# Nanobody design against ribosomal protein uL18

The target is large ribosomal subunit protein uL18: MIKKPTSNVARLRKHKRVRKKVFGTPERPRLNVYRSLTNIYAQVIDDTVGRTLVSASSLEKEIKSKLGYCGNKQAAREVGKLVAQRALANGIKRVVFDRGGYIYHGRVKELAEGAREAGLEF

The starting nanobody, numbered sequentially along its chain: QVQLVETGGGLVQAGGSLRLSCATSGFDFRYYRMGWYRQAPGKERELVASITSYGSTKYADSVKGRFTISRDNAKNTISLEMNSLKPDDTAVYYCNIVQGYYSSLDNWGQGTQVTVSS

Co-folded model of the target and the binder:
Amino acid sequence: MIKKPTSNVARLRKHKRVRKKVFGTPERPRLNVYRSLTNIYAQVIDDTVGRTLVSASSLEKEIKSKLGYCGNKQAAREVGKLVAQRALANGIKRVVFDRGGYIYHGRVKELAEGAREAGLEF
Amino acid sequence: QVQLVETGGGLVQAGGSLRLSCATSGFDFRYYRMGWYRQAPGKERELVASITSYGSTKYADSVKGRFTISRDNAKNTISLEMNSLKPDDTAVYYCNIVQGYYSSLDNWGQGTQVTVSS
């Protein structure tokens, strides 16, 4: 029995292609995004050592306390602001954005816009 | 309000060791890059060691190999282990958030005096 690729399999294939051109360094780490059905996650990664430097997600109490509900574009924007604030608090000003194989739209776009609004450059 | 309380200074002979401690409050300590500064009489305050929220450290050349910064998120403290002390290390030592996007201006503690005799 052969299954059609799911949307997640298609996303992972796209992400593999993006990773060929997107590599995070200590000077300019990679801002990576992952989106589940009800949540969104951001990581800032140093690929030279495979290390997450800072992260944020819509599951955090700080995000939930602001919004009450975490499954929308507004939550994505707040996650973007929060991960950027954490990066900036540690001297990380510039990143390379990795949209995680997603289309630059909706929650992914809102996360990126929130990160830029807080002052992260990419 | 951000509060920073430095302790552990004292008088020590050259070649000796001291451990400084900084108790912090008034901010979410886990997310900030922290540092130790020192100021000798007649000189500008200088950053001698820093540690990011994720544990990456940097040191001024004058103290590299002799000083070690660490942090304890459970106690909201940072520490400075100072070994092989020299008279030139004589100064008032301060801790603070390392200046960045969200650092507080003019939120210095009283500092702790370190005096290294020859």
């Amino acid at each position: 029995m052969i299954k059609k690729p799911t949307s997640n399999v298609a996303r992972l294939r796209k992400h593999k292609r993006v990773r060929k051109k997107v590599f995070g360094t200590p000077e300019r780490p990679r801002l990576n995004v992952y989106r589940s059905l009800t949540n969104i996650y951001a990581q800032v990664i140093d690929d030279t050592v495979g290390r997450t430097l800072v992260s944020a997600s819509s599951l955090e109490k700080e995000i939930k306390s602001k919004l009450g509900y975490c499954g929308n574009k507004q939550a994505a924007r707040e996650v973007g602001k929060l991960v950027a604030q954490r990066a900036l608090a540690n001297g990380i000003k510039r990143v390379v954005f990795d949209r995680g194989g997603y289309i630059y739209h909706g929650r992914v776009k809102e996360l990126a816009e929130g990160a830029r609004e807080a002052g992260l450059e990419f | 309000q951000v509060q920073l309380v430095e302790t552990g200074g004292g008088l020590v002979q050259a070649g000796g060791s001291l451990r400084l401690s900084c108790a912090t409050s008034g901010f979410d300590f886990r997310y900030y890059r922290m540092g130790w500064y020192r100021q000798a009489p007649g000189k500008e305050r200088e950053l001698v060691a820093s540690i990011t929220s994720y544990g990456s450290t940097k040191y001024a050349d004058s103290v590299k190999g002799r000083f070690t910064i660490s942090r304890d998120n459970a106690k909201n403290t940072i520490s400075l282990e100072m070994n092989s002390l020299k008279p030139d290390d004589t100064a008032v030592y301060y801790c603070n958030i390392v200046q960045g996007y969200y650092s507080s201006l003019d939120n210095w503690g009283q500092g702790t005096q370190v005096t290294v005799s020859s």

All structures and outcomes here are computational predictions, not assay results.

## Candidate 1: Y54E and Y102S

The starting design is the incumbent, the best so far. Its CDR2 residue Tyr54 packs on target Leu53, Asn90 and Ile92, with a backbone hydrogen bond to Arg51. In CDR3, Tyr102 contacts target Gln85 and Leu88. What happens when both rings go?

Prediction: The modelled interface deteriorates sharply, and the binder has no reliable placement. Lost aromatic packing is a plausible cause, but the two changes cannot be separated.

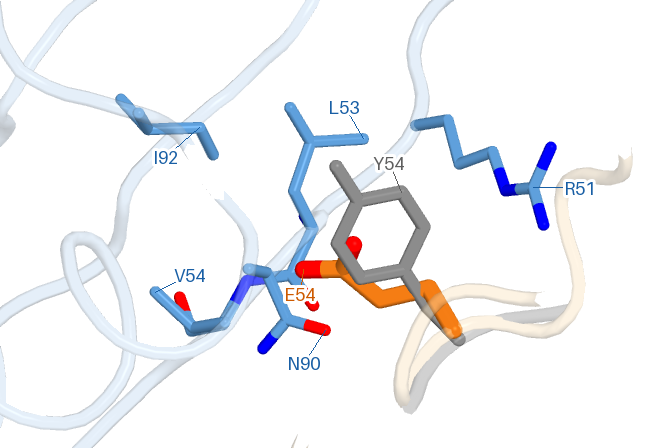
Y54E overlaid on the earlier pose near target Leu53, Asn90 and Ile92, with the old side chain gray, the new one orange and target residues blue. Only one of the repeated predictions is pictured each time, with dashes for its possible hydrogen bonds; the text follows the consensus of the predictions, so the two can differ.

## Candidate 2: Y54H and Y101E

Binder Tyr54 rests on target Leu53 and Ile92. Tyr101, in CDR3, packs on target Leu88 and hydrogen-bonds to the Ala118 backbone. Can histidine and glutamate take over?

Prediction: This pair is predicted to weaken binding greatly, leaving the pose uncertain. Both replacements are smaller and more polar, which may suit these nonpolar neighbours poorly.

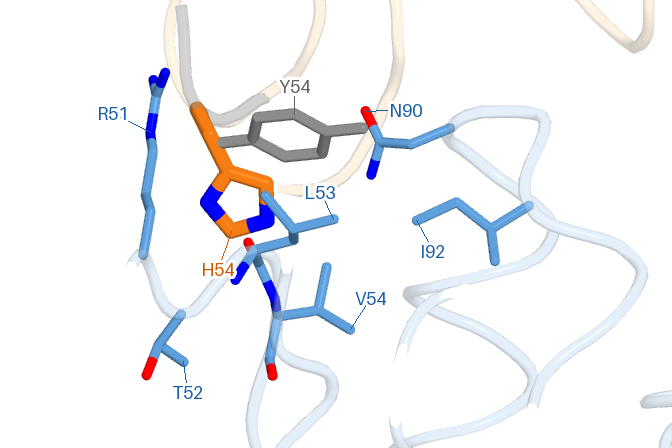
Y54H overlaid on the earlier pose near target Leu53, Asn90 and Ile92.

## Candidate 3: S56G and Y101V

Binder Ser56, in CDR2, only grazes target Arg51, while Tyr101 reaches Leu88 and Ala118. How do two smaller residues fare?

Prediction: The candidate comes out far behind in the prediction, with no dependable binding geometry. Valine lacks tyrosine's reach and hydroxyl, and glycine may loosen CDR2; either could contribute.

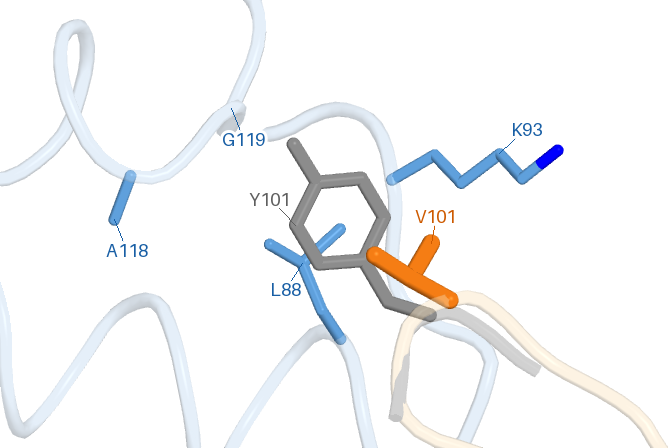
Y101V with target Leu88, Lys93 and Ala118.

## Candidate 4: T52P

Binder Thr52, in CDR2, lies against target Asn90. What does proline do here?

Prediction: The predicted effect is strongly negative, and the model cannot settle on a pose. Proline restricts the backbone and removes its NH, possibly distorting the loop that meets Asn90.

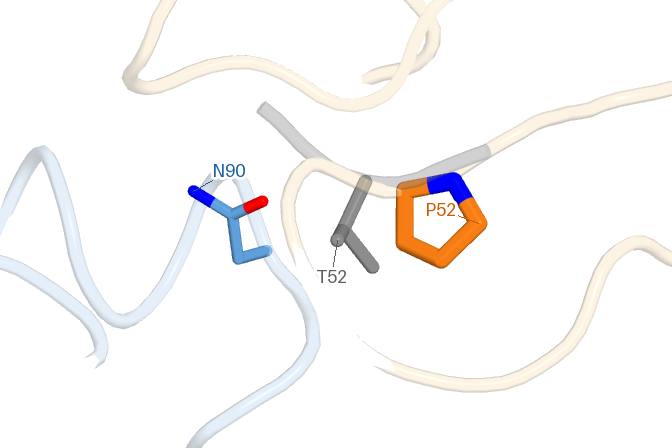
T52P with target Asn90.

## Candidate 5: Y54L

Binder Tyr54 covers target Leu53, Asn90 and Ile92. Can an aliphatic side chain do the same?

Prediction: This is expected to be a much weaker binder, with no trustworthy pose. Hydrophobicity alone seems insufficient, perhaps because leucine lacks the ring's broad, flat face.

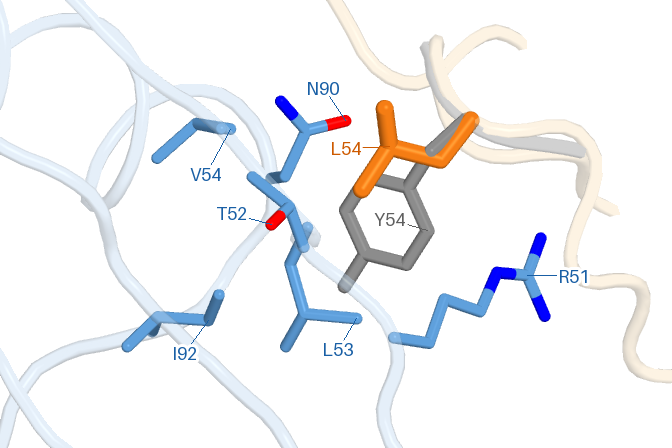
Y54L overlaid on the earlier pose near target Leu53, Asn90 and Ile92.

## Candidate 6: Y32F

In CDR1, binder Tyr32 packs on target Ala89. What follows from removing its hydroxyl?

Prediction: The modelled interface deteriorates severely and the placement becomes unclear. The contacts do not explain this, since phenylalanine could pack similarly, but the position may prefer a polar group.

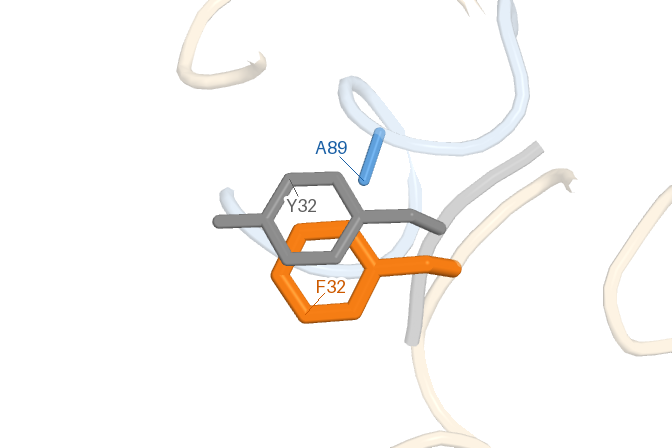
Y32F with target Ala89.

## Candidate 7: D28A and R33G

Both changes lie in CDR1. Binder Asp28 has no consistent target contact; Arg33 packs on target Asn90 and shares a backbone-to-backbone hydrogen bond with Ala89. How does trimming both turn out?

Prediction: The candidate comes out behind in the prediction, without a well-defined pose. Glycine can still form backbone bonds, but it loses side-chain packing and adds flexibility. The role of D28A is unresolved.

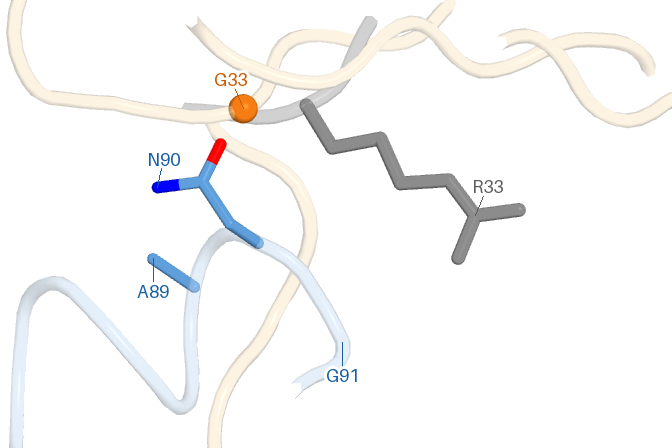
R33G with target Ala89, Asn90 and Gly91.

## Candidate 8: R33G and T57A

Binder Arg33 meets target Ala89 and Asn90, whereas Thr57, in CDR2, makes no lasting contact. What does this pairing do?

Prediction: It is predicted to weaken binding substantially, again with an uncertain pose. R33G is common to this candidate and the last, making it the likely culprit, though it is never tested alone.

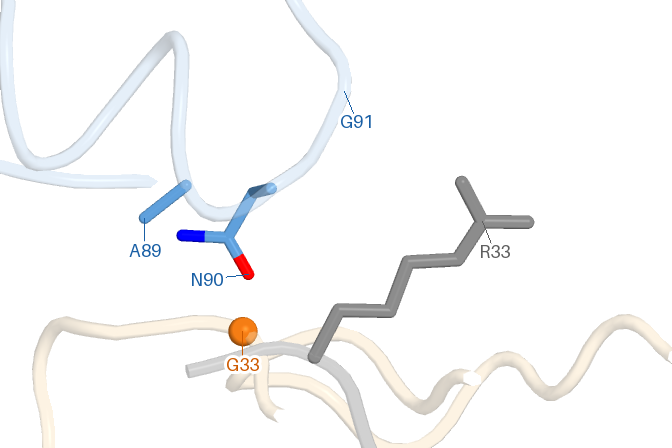
R33G with target Ala89, Asn90 and Gly91.

## Candidate 9: S53L

Binder Ser53, in CDR2, hydrogen-bonds to target Asn90 through both backbone and side chain. How does leucine compare?

Prediction: The predicted effect is large and negative, and no convincing pose emerges. Leucine cannot replace the hydroxyl's bond, and its bulk may crowd the site.

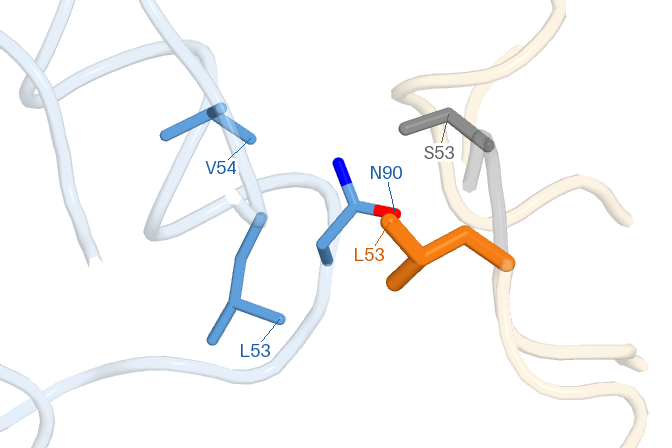
S53L with target Leu53, Val54 and Asn90.

## Candidate 10: Y54K

Binder Tyr54 sits on target Leu53 and Ile92, beside Arg51. What if it becomes a long, positively charged residue?

Prediction: A much weaker binder is expected, and its position on the target is unresolved. Flexible lysine probably covers the patch poorly, and Arg51 may repel it.

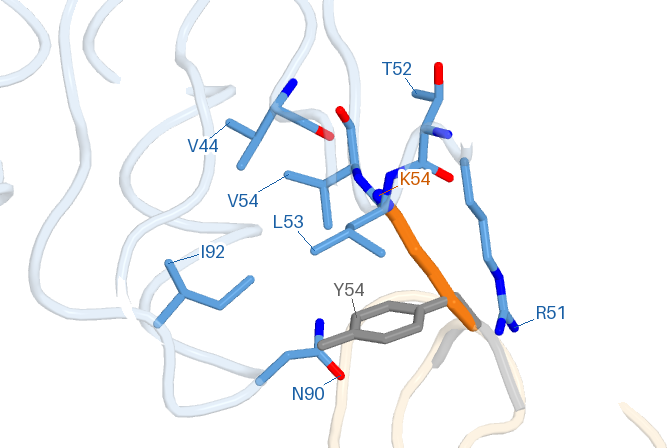
Y54K overlaid on the earlier pose near target Arg51, Leu53 and Ile92.

## Candidate 11: Y32Q

Binder Tyr32 leans on target Ala89. What does a flexible amide do in its place?

Prediction: The modelled interface improves, and this candidate becomes the incumbent. Gln32 only brushes target Ala89 and Asn90, while binder Asp28 comes near the like-charged target Glu62. These contacts do not explain the gain. Together with Y32F, it suggests that polarity matters more here than a ring.

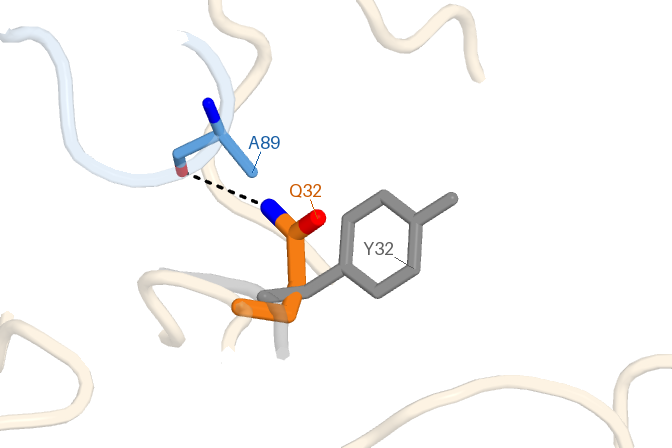
Y32Q with target Ala89.

## Candidate 12: Y31N

In the incumbent's CDR1, Tyr31 packs on target Val54 and Arg86, and its backbone hydrogen-bonds to Asn90. Does an amide suit this position?

Prediction: The change is predicted to weaken binding. Asn31 keeps those contacts and adds a hydrogen bond to the target Ser55 backbone. Binder Ser53 gains one to the target Leu53 backbone, and binder Asp28 forms a salt bridge with Arg86 while trading acidic neighbour Glu62 for Glu60. However, binder Tyr54 and Tyr101 lose their packing on Asn90 and Lys93, respectively. The new polar contacts apparently do not repay the lost aromatic packing.

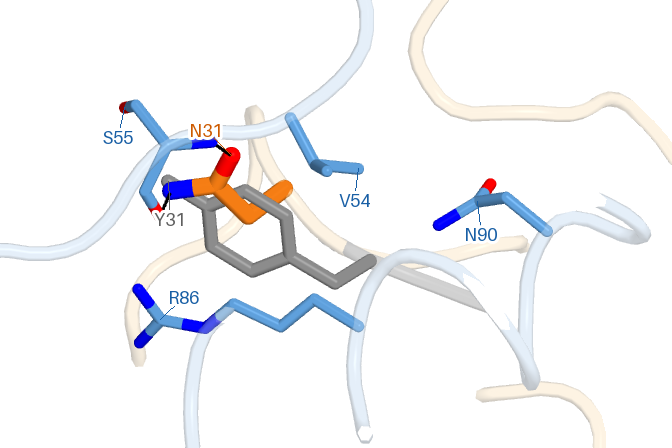
Y31N with target Val54, Ser55, Arg86 and Asn90.

## Candidate 13: Y54Q

The incumbent's Tyr54 still packs on target Leu53, Asn90 and Ile92. How does glutamine fare there?

Prediction: It falls far behind in the prediction, with no credible pose. Like leucine and lysine, it lacks the ring that this patch seems to require.

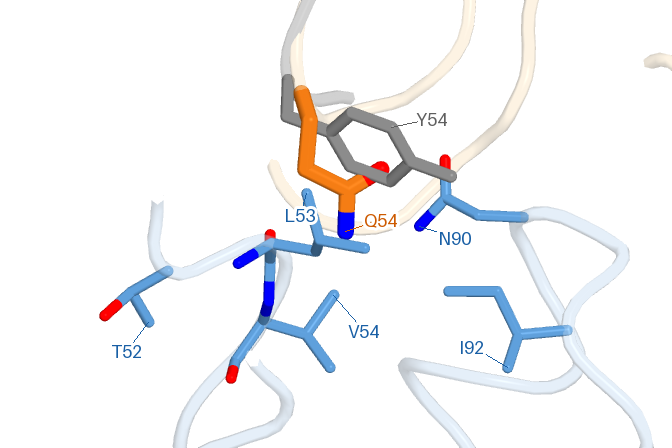
Y54Q overlaid on the earlier pose near target Leu53, Asn90 and Ile92.

## Candidate 14: Y54F

Binder Tyr54 presents its ring to target Leu53, Asn90 and Ile92. What happens when only the hydroxyl is removed?

Prediction: The predicted effect is negative. Phe54 holds the pose and the same packing, although binder Tyr101 loses contact with target Lys93. The ring seems to secure the placement; the contacts leave the hydroxyl's contribution unexplained.

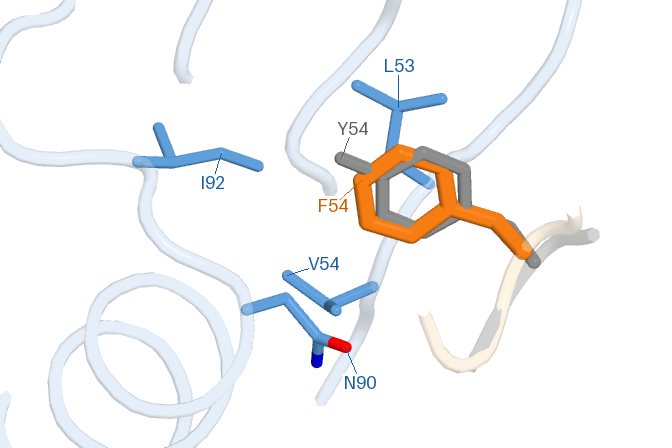
Y54F with target Leu53, Asn90 and Ile92.

## Candidate 15: V98A and Q99A

Binder Val98 and Gln99, in CDR3, have no persistent contact with the target. What comes of shortening both?

Prediction: This is expected to be a stronger binder and becomes the incumbent, carrying Y32Q too. Ala98 stays out of contact, while Ala99 lightly touches the target from Leu88 to Gly91. Binder Tyr101 and Tyr102 stop packing on Leu88 and Gln85, respectively. Smaller side chains may let CDR3 settle closer to Asn90, but neither change can be credited alone.

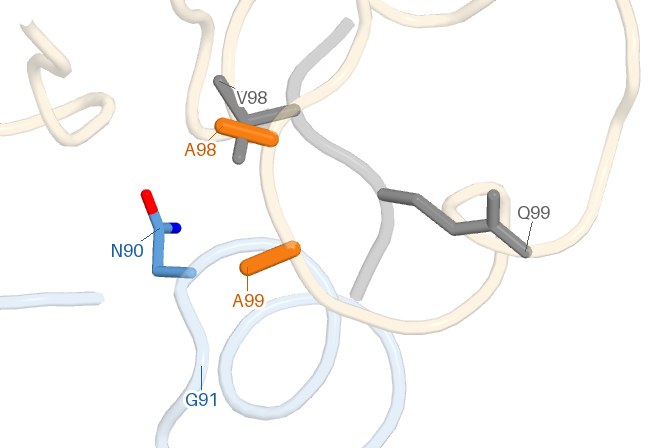
Q99A and V98A with target Asn90 and Gly91.

## Candidate 16: R30K and Y54F

Binder Arg30, in CDR1, lies near the like-charged target Arg86, and Tyr54 packs on Leu53, Asn90 and Ile92. How do two conservative changes combine?

Prediction: The modelled interface deteriorates markedly. Lys30 has no regular contact and Phe54 keeps its packing, while binder Thr52 and Tyr101 gain packing on target Asn90 and Leu88, respectively. The contacts do not explain the drop. Y54F trails on its own in an earlier background, and R30K may add to that cost.

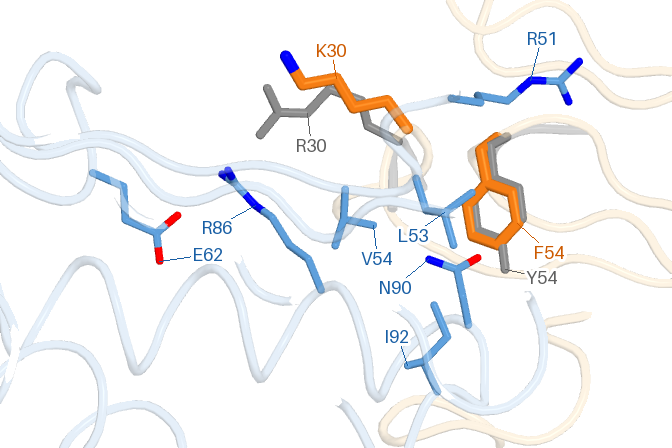
Y54F and R30K with target Leu53, Glu62, Arg86, Asn90 and Ile92.

## Candidate 17: R33K

The incumbent's Arg33 uses its backbone to hydrogen-bond with target Ala89 and Asn90, and also packs on Asn90. What does lysine do here?

Prediction: It is predicted to strengthen binding, and the new incumbent adds R33K to Y32Q, V98A and Q99A. Lys33 makes the same contacts, so they offer no explanation. Its slimmer tip may fit more easily while its long chain preserves packing that glycine cannot supply.

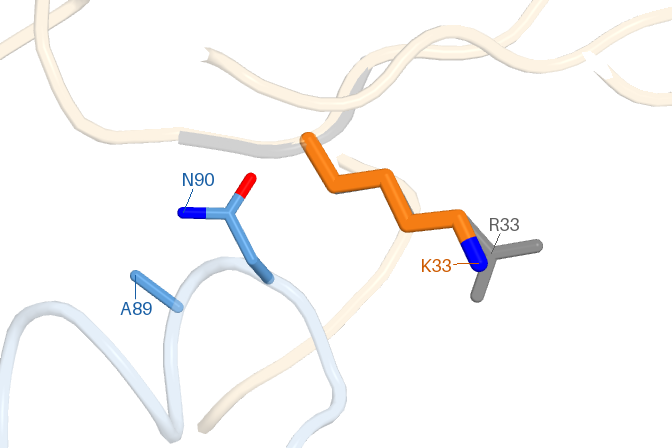
R33K with target Ala89 and Asn90.

## Candidate 18: S53N

Binder Ser53 hydrogen-bonds to target Asn90 by backbone and side chain. Can a larger polar residue fill the role?

Prediction: The candidate lands far behind in the prediction. Asn53 keeps the hydrogen bonding and adds packing on Asn90, so no lost contact accounts for this. Taken with S53L, it suggests that the position has room only for a small side chain.

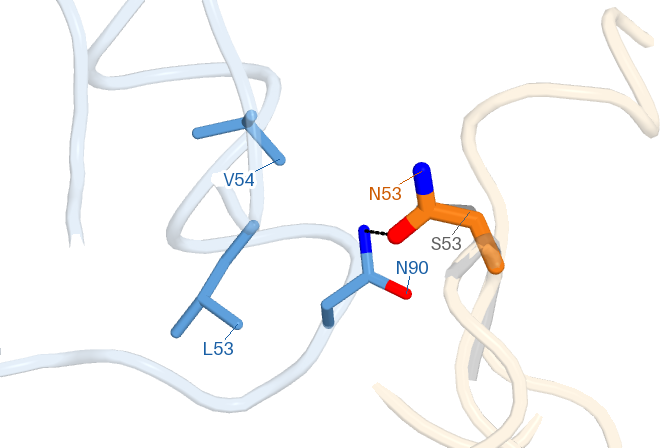
S53N with target Leu53, Val54 and Asn90.

## Candidate 19: R30K and Y54H

In this incumbent, Arg30 forms a salt bridge with target Glu62 while remaining near Arg86, and Tyr54 covers Leu53, Asn90 and Ile92. How do lysine and histidine compare?

Prediction: The predicted effect is heavily negative, and the pose is no longer dependable. Histidine's smaller, polar ring may cover the patch poorly, and lysine may pair less well with Glu62. Neither change is isolated.

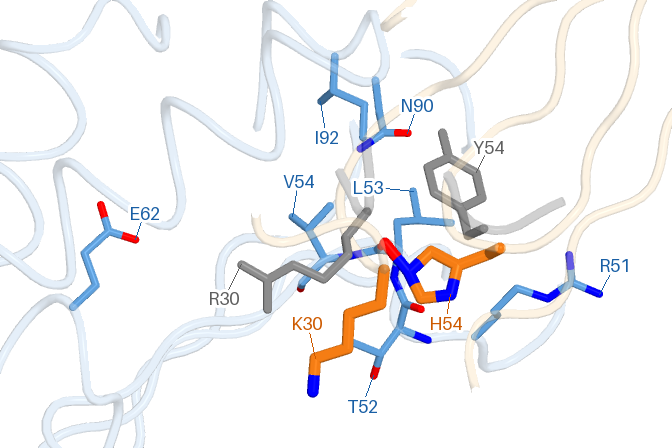
Y54H and R30K overlaid on the incumbent's site, with target Leu53, Glu62, Asn90 and Ile92.

## The overall best design

Candidate 17, carrying Y32Q, R33K, V98A and Q99A, has a confidently modelled interface and is expected to be a much stronger binder than the start.

Its sequence: QVQLVETGGGLVQAGGSLRLSCATSGFDFRYQKMGWYRQAPGKERELVASITSYGSTKYADSVKGRFTISRDNAKNTISLEMNSLKPDDTAVYYCNIAAGYYSSLDNWGQGTQVTVSS

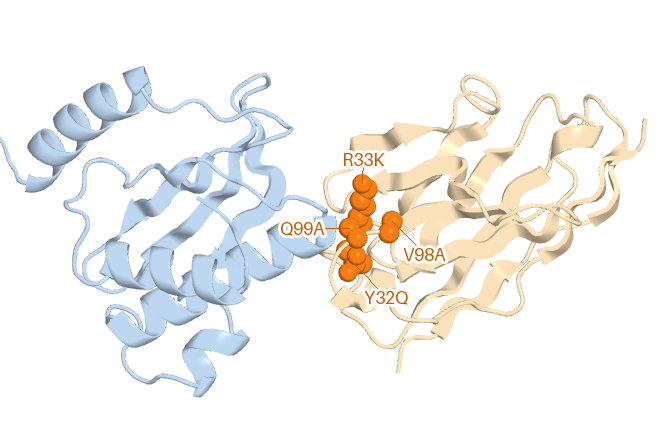
The whole final complex, with the target pale blue, the binder pale orange and side chains that differ from the start as orange spheres.

## What this target wants from a binder

The predictions favor an interface centred on target Asn90, at the end of a helix. Binder Tyr31, Lys33 and Ser53 hydrogen-bond to it through their backbones, Ser53 also uses its hydroxyl, and Lys33, Tyr54 and Ala99 pack against it. Neighbouring target Ala89 offers its backbone to binder Gln32 and Lys33.

In CDR2, the predictions favor a small hydroxyl side chain at position 53 and tyrosine at 54, covering target Leu53 and Ile92. Phenylalanine there keeps the pose at a cost, and every other replacement tried, alone or paired, leaves it uncertain. Ser56 adds a hydrogen bond to target Arg51.

In CDR1, they favor tyrosine at 31 against target Arg86, polar glutamine at 32 and lysine at 33. Arginine at 30 pairs with target Glu62, though its value is never isolated. In CDR3, alanines at 98 and 99 are favored as a pair.

The predictions argue against proline at binder position 52, larger residues at 53, phenylalanine at 32 and probably glycine at 33. They also caution against judging a design by added contacts: Y31N and S53N both gain some and still come out behind.